A glutamate on a surface loop of desulfoferrodoxin, from Bacillota, sat clasped by the second heavy-chain loop of the starting antibody Fv. Nothing was tested at the bench: the structures and all effects on binding are a model's predictions.

Target: MKLLKCPICGNVVEMVEDHGVPLMCCGKKMEEIKAGAVDAATEKHVPVLKVDGDCLTAVVGDVMHPMTPEHLISNIWIEFADSSIKKVTLTSDDEPVAKFNIAGKSGKATVYEYCNLHGLWKTEIEL

Starting design: VH: QVQLVESGGGLVQPGRSLRLSCAASGFTFGDVDMHWVRQVPGKGLEWVSGISRKEALIVYADFVKGRFTIARDNAKNSLFLQMNSLRAEDTALYYCAKVYYDYDTGLYGMDVWGQGTTVTVSS VL: AIQMTQSPSSLSASVGDRVTITCRTSQTGGGYYNWYQQKPGKAPKLLIYDASSLQSGVPSRFSGSGYGTDFTLTISSLQPEDFATYFCQQLVMAWAAFGQGTKVEIK

Backbone model:
């Protein structure tokens, strides 16, 4: 999964199909967002994952992250080994929690979350 | 003043049901996670169930799963525990407790407890 | 399920002694590690959160530390009012687990 951000207006886009041409927003090149590394300590942004049967629950993070209009987890994704992606979009009225159906999925999965102030974070799990 | 008050305890026969309530006051109830914790007198604390502030997470200890249901009504500042198929080993003092995350201090713990309500399951 | 084991299950000490209680979790990582004090007939009281931070109003003779799966509560100079049972806890997301407790008796 590849996300880009406008350095001026803050638009965030997913690059669905990449042909190597820069995307422009507000007269500037959009910049790729790098996910926070797992070895950057277990801060409150690293997703915590729990599998129960065919349900994967992702919570941001060990202590639930704030959800205000000014500071929130706006999206949680899961990318499966077959490159399929599921997304949950959250608002400030939600808790920073997503549940995904993982029936029939195997191999490495990566869960991403985007904080509007602190950027993109990820956790990997073997299904 | 911040306060939690449990009620609904009593003596019941095995296999019967009981519903506990916890009334909250002095804080914004919808901003906190809530828990039930039980204790046999003179014994340790045993976590029973938890529910997040907007109910996105509801979890149970294995020994009560399928028998107990935690619920909350944020409009009424109330927490509930529906206890079905009661067993003698469910006999305990039942506390409700709140967890508030204080972003200024980093506090995350069961900082306010009620005084508990006693459940006795006996023939 | 997460298992927390405290050691010792009870102890006796004199006023002024240094007391150490240890707690071990069956699983690594995740959440907060907290300590509670409970006196007879009373609800538990939060003492330490996140392994080492003192709750407001708790005397400075209480301290906590943690390493990996092992966590320690220390009372640097035991006072008569410290007679109580102490519990460790792991708290993460919407669930919790407690240690079995350590009863501290004053000689």

H: and L: mark the binder's heavy and light chains, each numbered sequentially; unprefixed residues are the target's. The glutamate, E95, was hydrogen-bonded by H:S52 and the backbone of CDR-H2. CDR-H3 covered V63 and P66, while the light chain met D62, V63 and the strand residues V48 and V59.

## Trial 1: CDR-H2 and CDR-L3

In H:A56R + L:V92F + L:M93F, the alanine had contacted E95 and V97, the valine had grazed D62, and the methionine had covered V48 and V59. The modelled interface improved, and this became the working design. H:R56 formed a salt bridge with D94, L:F92 reached V48, K50, V59 and D62, and L:F93 lay against V59, V63 and M64. Charge pairing and added nonpolar burial may both have helped.

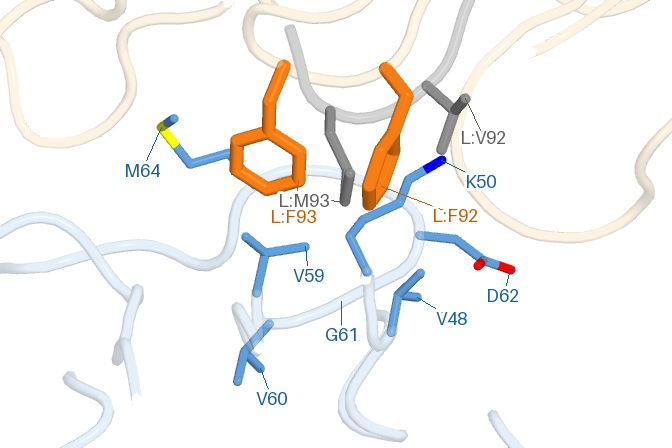
L:M93F and L:V92F near V48, V59 and M64, with old side chains gray, new ones orange and target residues blue. Dashes in these pictures mark polar contacts in a single prediction; some don't hold up in repeat predictions, and the text doesn't count them.

## Trial 2: H:53

H:R53K exchanged an arginine that rested on M64. Predicted affinity held level, and the working design stayed. The lysine only brushed M64 and E95, so the retained positive charge perhaps mattered more than the packing.

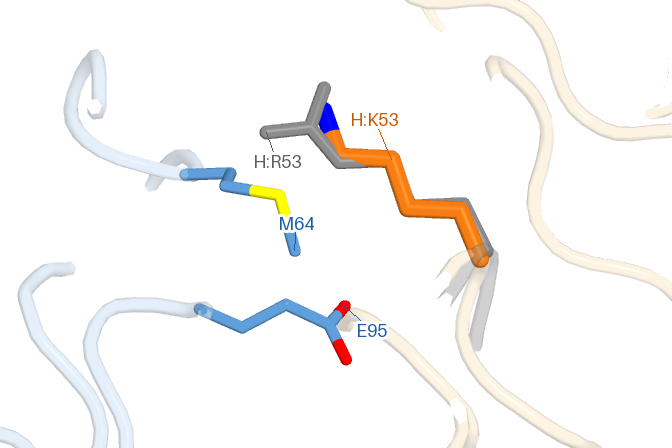
H:R53K beside M64 and E95.

## Trial 3: CDR-H1 and CDR-H3

H:D33E + H:Y101W + H:Y103W replaced an aspartate close to the like charge of E95 and tyrosines touching V63 and P66, respectively. The variant came out far behind in the prediction. H:E33 made no lasting contact, while the tryptophans spread further, H:W103 from K44 to P66. Three contacts elsewhere disappeared, hinting that the larger rings disturbed the fit.

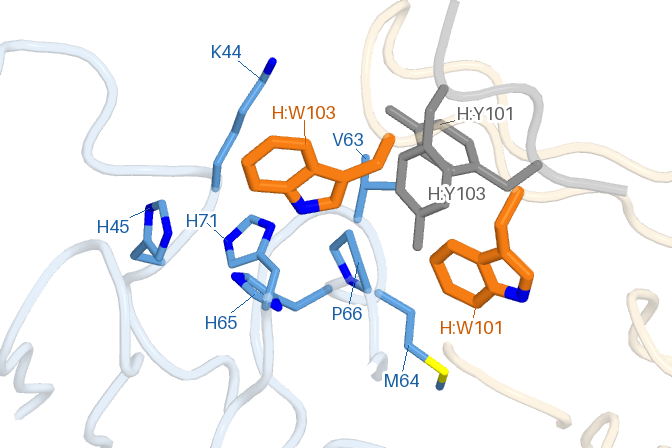
H:Y103W and H:Y101W near K44, H45 and V63 to P66.

## Trial 4: H:52, H:53 and L:93

H:S52Y + H:R53K + L:F93R altered the serine bonded to E95, the arginine on M64 and the ring against V59, V63 and M64. The result was far inferior by the score, with no reliable placement on the target. Since H:R53K alone was harmless, crowding at E95 or a charge in the nonpolar patch seemed likelier causes.

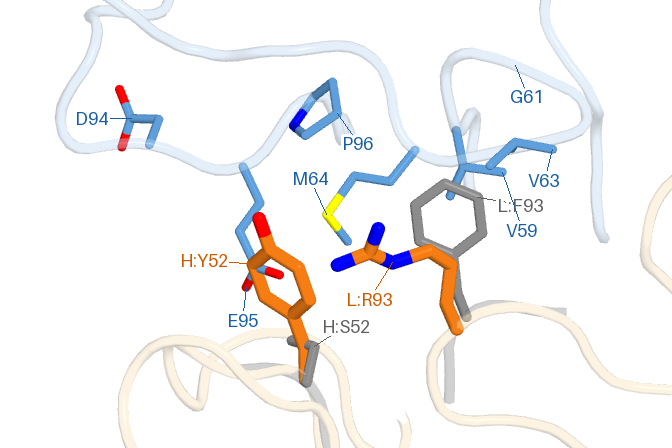
L:F93R and H:S52Y, laid onto the earlier pose, near V59, M64 and E95.

## Trial 5: H:52 and H:57

H:S52A + H:L57H removed the hydroxyl bonded to E95 and a leucine lying on V59 and V97. Predicted affinity fell steeply, and the model could not settle on a binding mode. Either the missing hydrogen bond or a polar ring against the valines could have been responsible.

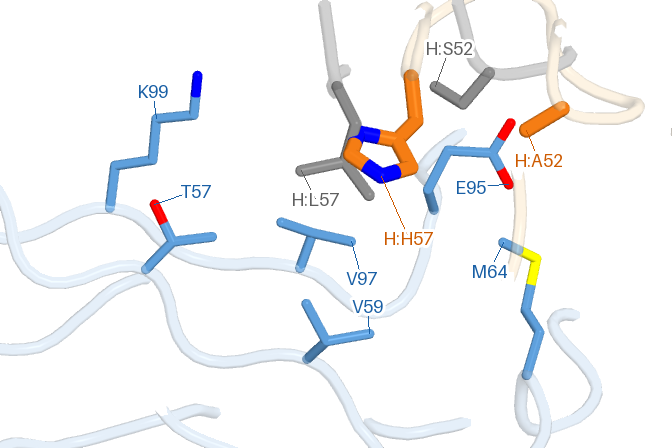
H:L57H and H:S52A near V59, E95 and V97.

## Trial 6: H:53, H:55 and L:95

Before H:R53F + H:E55N + L:W95Y, these positions had touched M64, E95 (faintly) and K50, respectively. The modelled interface deteriorated badly. No dependable pose emerged, so contacts could not explain the loss.

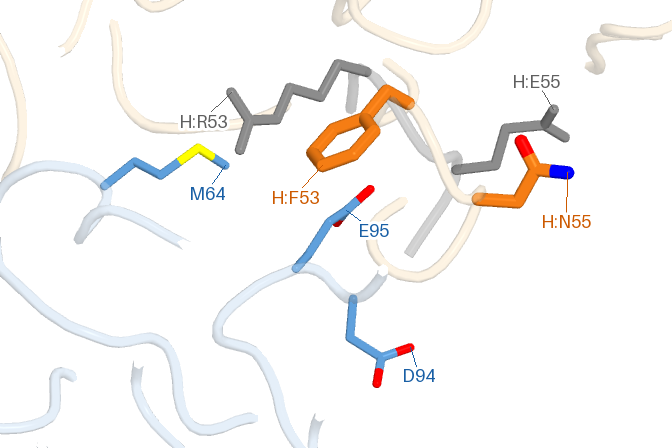
H:R53F and H:E55N near M64, D94 and E95.

## Trial 7: CDR-H1 and CDR-L1

H:M34S + L:G31K changed a methionine with no regular target contact and a glycine sharing a backbone hydrogen bond with D62. The pair came out ahead in the prediction and joined the working design. L:K31 formed a salt bridge with D62, while H:S34 stayed off the target. The charge pair is a plausible cause, though an indirect effect of the serine remains possible.

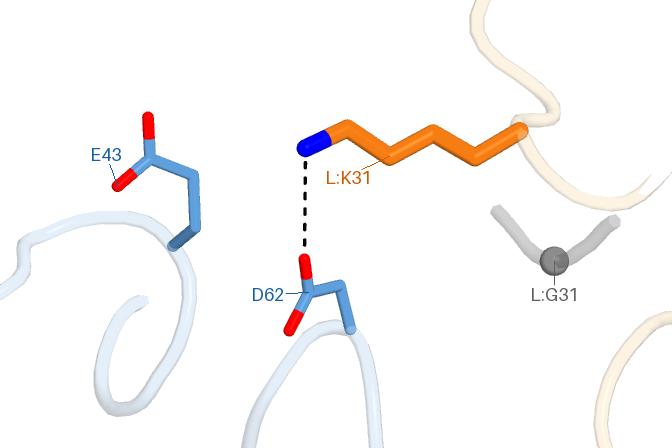
L:G31K near E43 and D62, with the old binder laid onto the new pose.

## Trial 8: H:103 and L:92

H:Y103E + L:F92L took away one ring touching K44, H65 and P66 and another touching V48 and K50. Predicted affinity dropped sharply. H:E103 kept only P66, L:L92 met only D62, and the L:K31 salt bridge opened. Reduced coverage of both patches probably contributed.

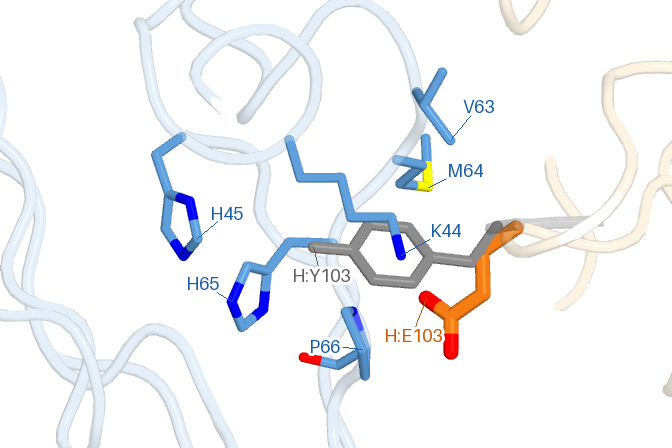
H:Y103E near K44, H65 and P66.

## Trial 9: H:52, H:58 and L:92

H:S52G + H:I58Y + L:F92W involved the serine bonded to E95, an isoleucine skimming K99 and the ring on V48 and K50. By the score, the variant was much inferior. The binder shifted, and although L:W92 added V59 and a hydrogen bond to the D62 backbone, H:G52 scarcely met E95. Losing the serine's bond may have outweighed those gains.

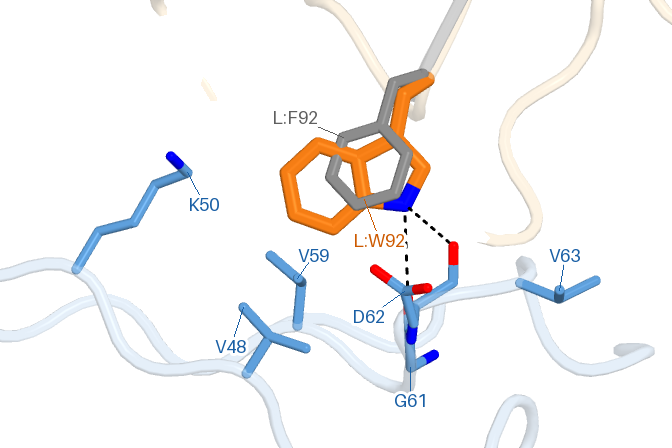
L:F92W near V48, K50, V59 and D62, with the old binder laid onto the new pose.

## Trial 10: H:107

H:L107Q replaced a CDR-H3 leucine in marginal contact with V63. The modelled interface was essentially as good, and the replacement was not kept. The glutamine found no steady partner, suggesting a peripheral position.

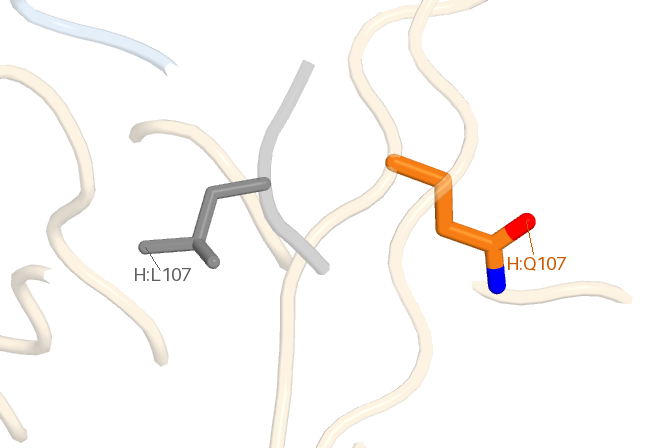
H:L107Q, with the old binder laid onto the new pose and no target residue close enough to draw.

## Trial 11: H:103 and L:92

H:Y103L + L:F92M put aliphatic side chains in place of the rings on K44, H65 and P66 and on V48 and K50. This design finished well behind in the prediction. H:L103 retained just P66 and L:M92 just V48. Hydrophobicity apparently could not substitute for a broad ring at one or both sites.

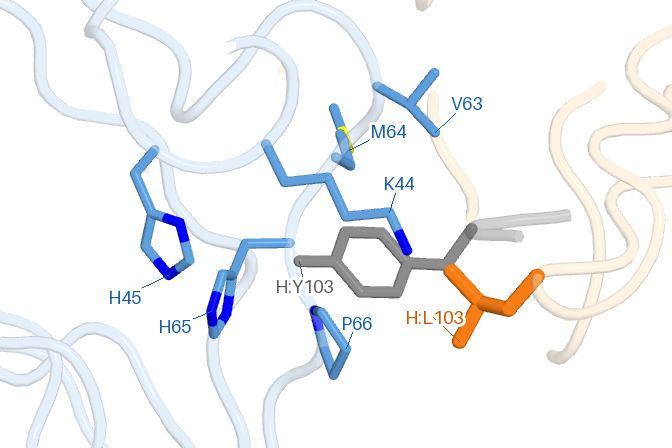
H:Y103L near K44, H65 and P66.

## Trial 12: H:52, H:103 and H:104

H:S52Y + H:Y103G + H:D104E changed the serine at E95, the tyrosine spanning K44, H65 and P66, and an aspartate paired with K44. Predicted affinity fell a long way. The model found no convincing arrangement, possibly because both heavy-chain footholds were disturbed together.

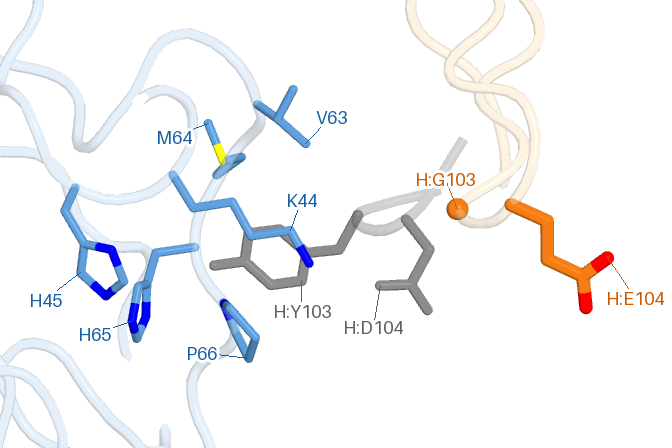
H:Y103G and H:D104E near K44, H45 and P66.

## Trial 13: L:93

L:F93L replaced the ring contacting V48, V59, D62, V63 and M64. The variant was superior by the score and became the working design. Leucine kept the three valines, while H:R56 gained V97, H:L57 regained V59 and L:F92 met D62. A more compact nonpolar side chain seemingly let its neighbours settle closer.

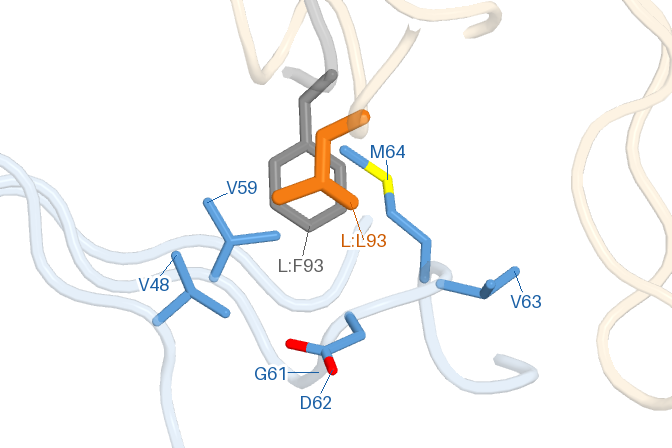
L:F93L among V48, V59 and V63.

## Trial 14: H:53

H:R53N exchanged an arginine that by then only grazed E95. The modelled interface deteriorated markedly. Asparagine grazed E95 too, but the H:K54 bond to the S92 backbone and the H:D104 salt bridge with K44 were lost. Given that lysine was tolerated, a long, positive side chain probably suits this acidic neighbourhood even without close contact.

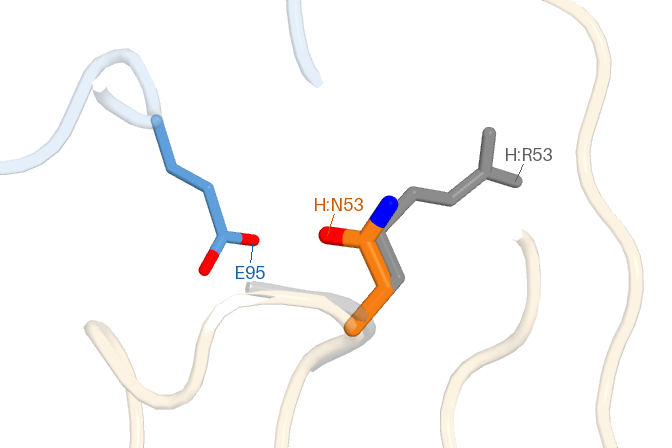
H:R53N beside E95.

## Trial 15: H:57, H:103 and L:93

In H:L57Y + H:Y103D + L:L93A, the heavy-chain leucine had touched V59 and M64, the tyrosine K44 and M64 to P66, and the light-chain leucine the three valines. The prediction put the variant far behind. H:Y57 added T57, H:D103 took over the K44 salt bridge from H:D104, and L:A93 left the valines for D62 and M64. Nonpolar burial was likely sacrificed for no net gain in charge pairing.

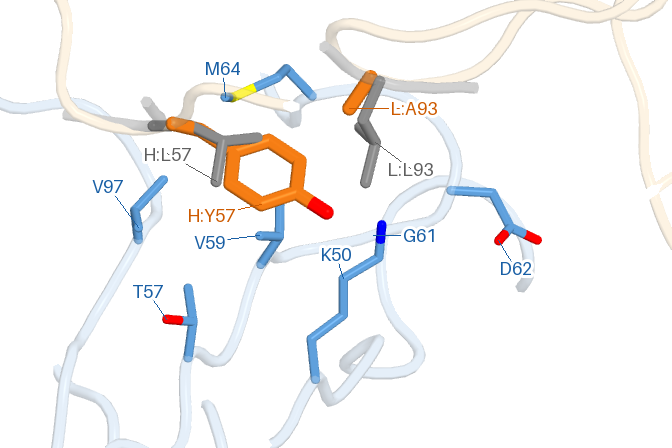
H:L57Y and L:L93A near T57, V59 and M64.

## Trial 16: L:95

L:W95Q removed a CDR-L3 tryptophan leaning against K50. Predicted affinity declined steeply. The glutamine hardly reached K50, and the salt bridge from framework residue H:K65 to D52 vanished. The indole probably offered the lysine a broad face and may also have braced the loop.

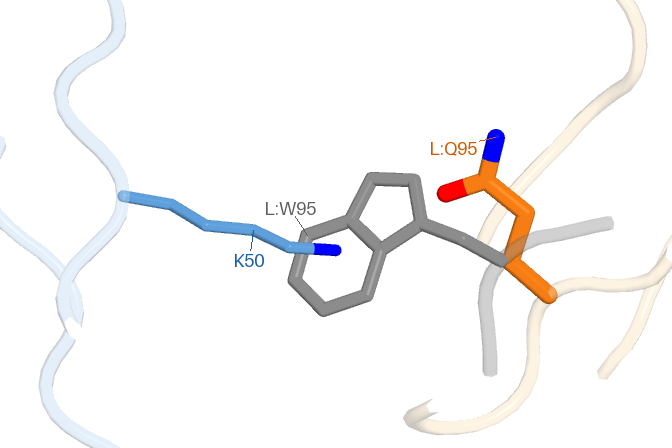
L:W95Q beside K50.

## Trial 17: H:53, H:103 and L:92

H:R53D + H:Y103N + L:F92S replaced the arginine near E95, the tyrosine on K44 and M64 to P66, and the phenylalanine on V48 and D62. The variant proved greatly inferior by the score and could not be placed with confidence. An acid beside E95 and the loss of two rings were all plausible liabilities.

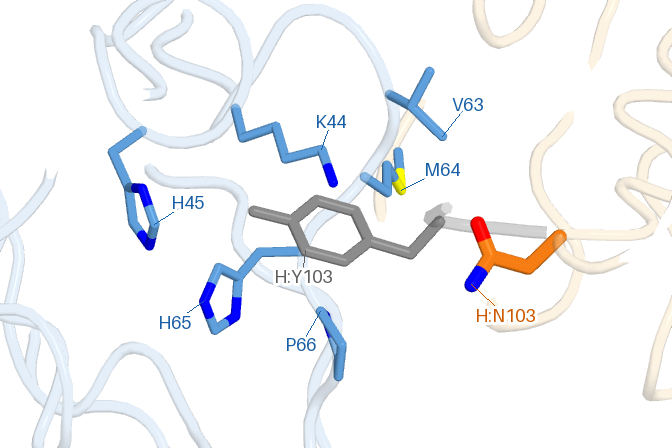
H:Y103N, laid onto the earlier pose, near K44, H65 and P66.

## What the target wants

The best design, from trial 13, carried H:M34S + H:A56R + L:G31K + L:V92F + L:M93L. It came out far ahead of the start in the prediction, with a confidently modelled interface.

Final design: VH: QVQLVESGGGLVQPGRSLRLSCAASGFTFGDVDSHWVRQVPGKGLEWVSGISRKERLIVYADFVKGRFTIARDNAKNSLFLQMNSLRAEDTALYYCAKVYYDYDTGLYGMDVWGQGTTVTVSS VL: AIQMTQSPSSLSASVGDRVTITCRTSQTGGKYYNWYQQKPGKAPKLLIYDASSLQSGVPSRFSGSGYGTDFTLTISSLQPEDFATYFCQQLFLAWAAFGQGTKVEIK

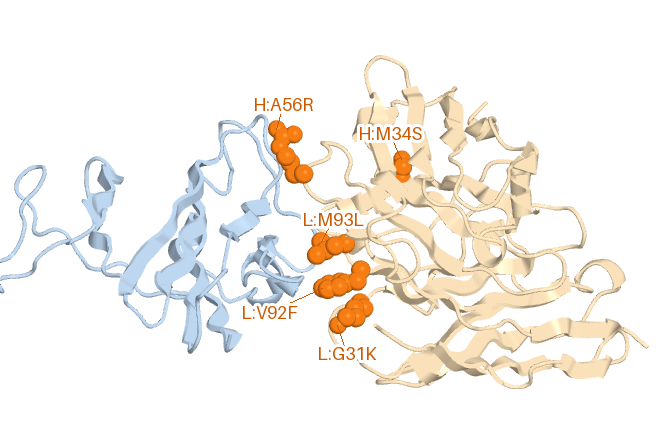
The final complex, with the target pale blue, the binder pale orange and side chains that differ from the start as orange spheres.

At the acidic loop around E95, the predictions favor a small hydrogen-bonding residue at H:52, arginine or lysine at H:53, and arginine at H:56 to pair with D94. Lysine at L:31 is less certain, since its bridge to D62 did not persist.

Over V48, V59, V63 and M64, they favor nonpolar side chains: leucine rather than phenylalanine at L:93, alongside H:L57 and L:F92. At the edges, they favor L:W95 against K50 and H:Y103 across K44 to P66, with H:D104 pairing with K44.

The clearest things to avoid are a short neutral residue at H:53 and trading the L:95 ring for glutamine, each costly alone in the model. Every variant that replaced H:S52, H:L57, H:Y103 or L:F92 also fared much worse, but always with other replacements, so their individual roles remain inferred. Extra contacts from larger rings did not by themselves ensure higher predicted affinity.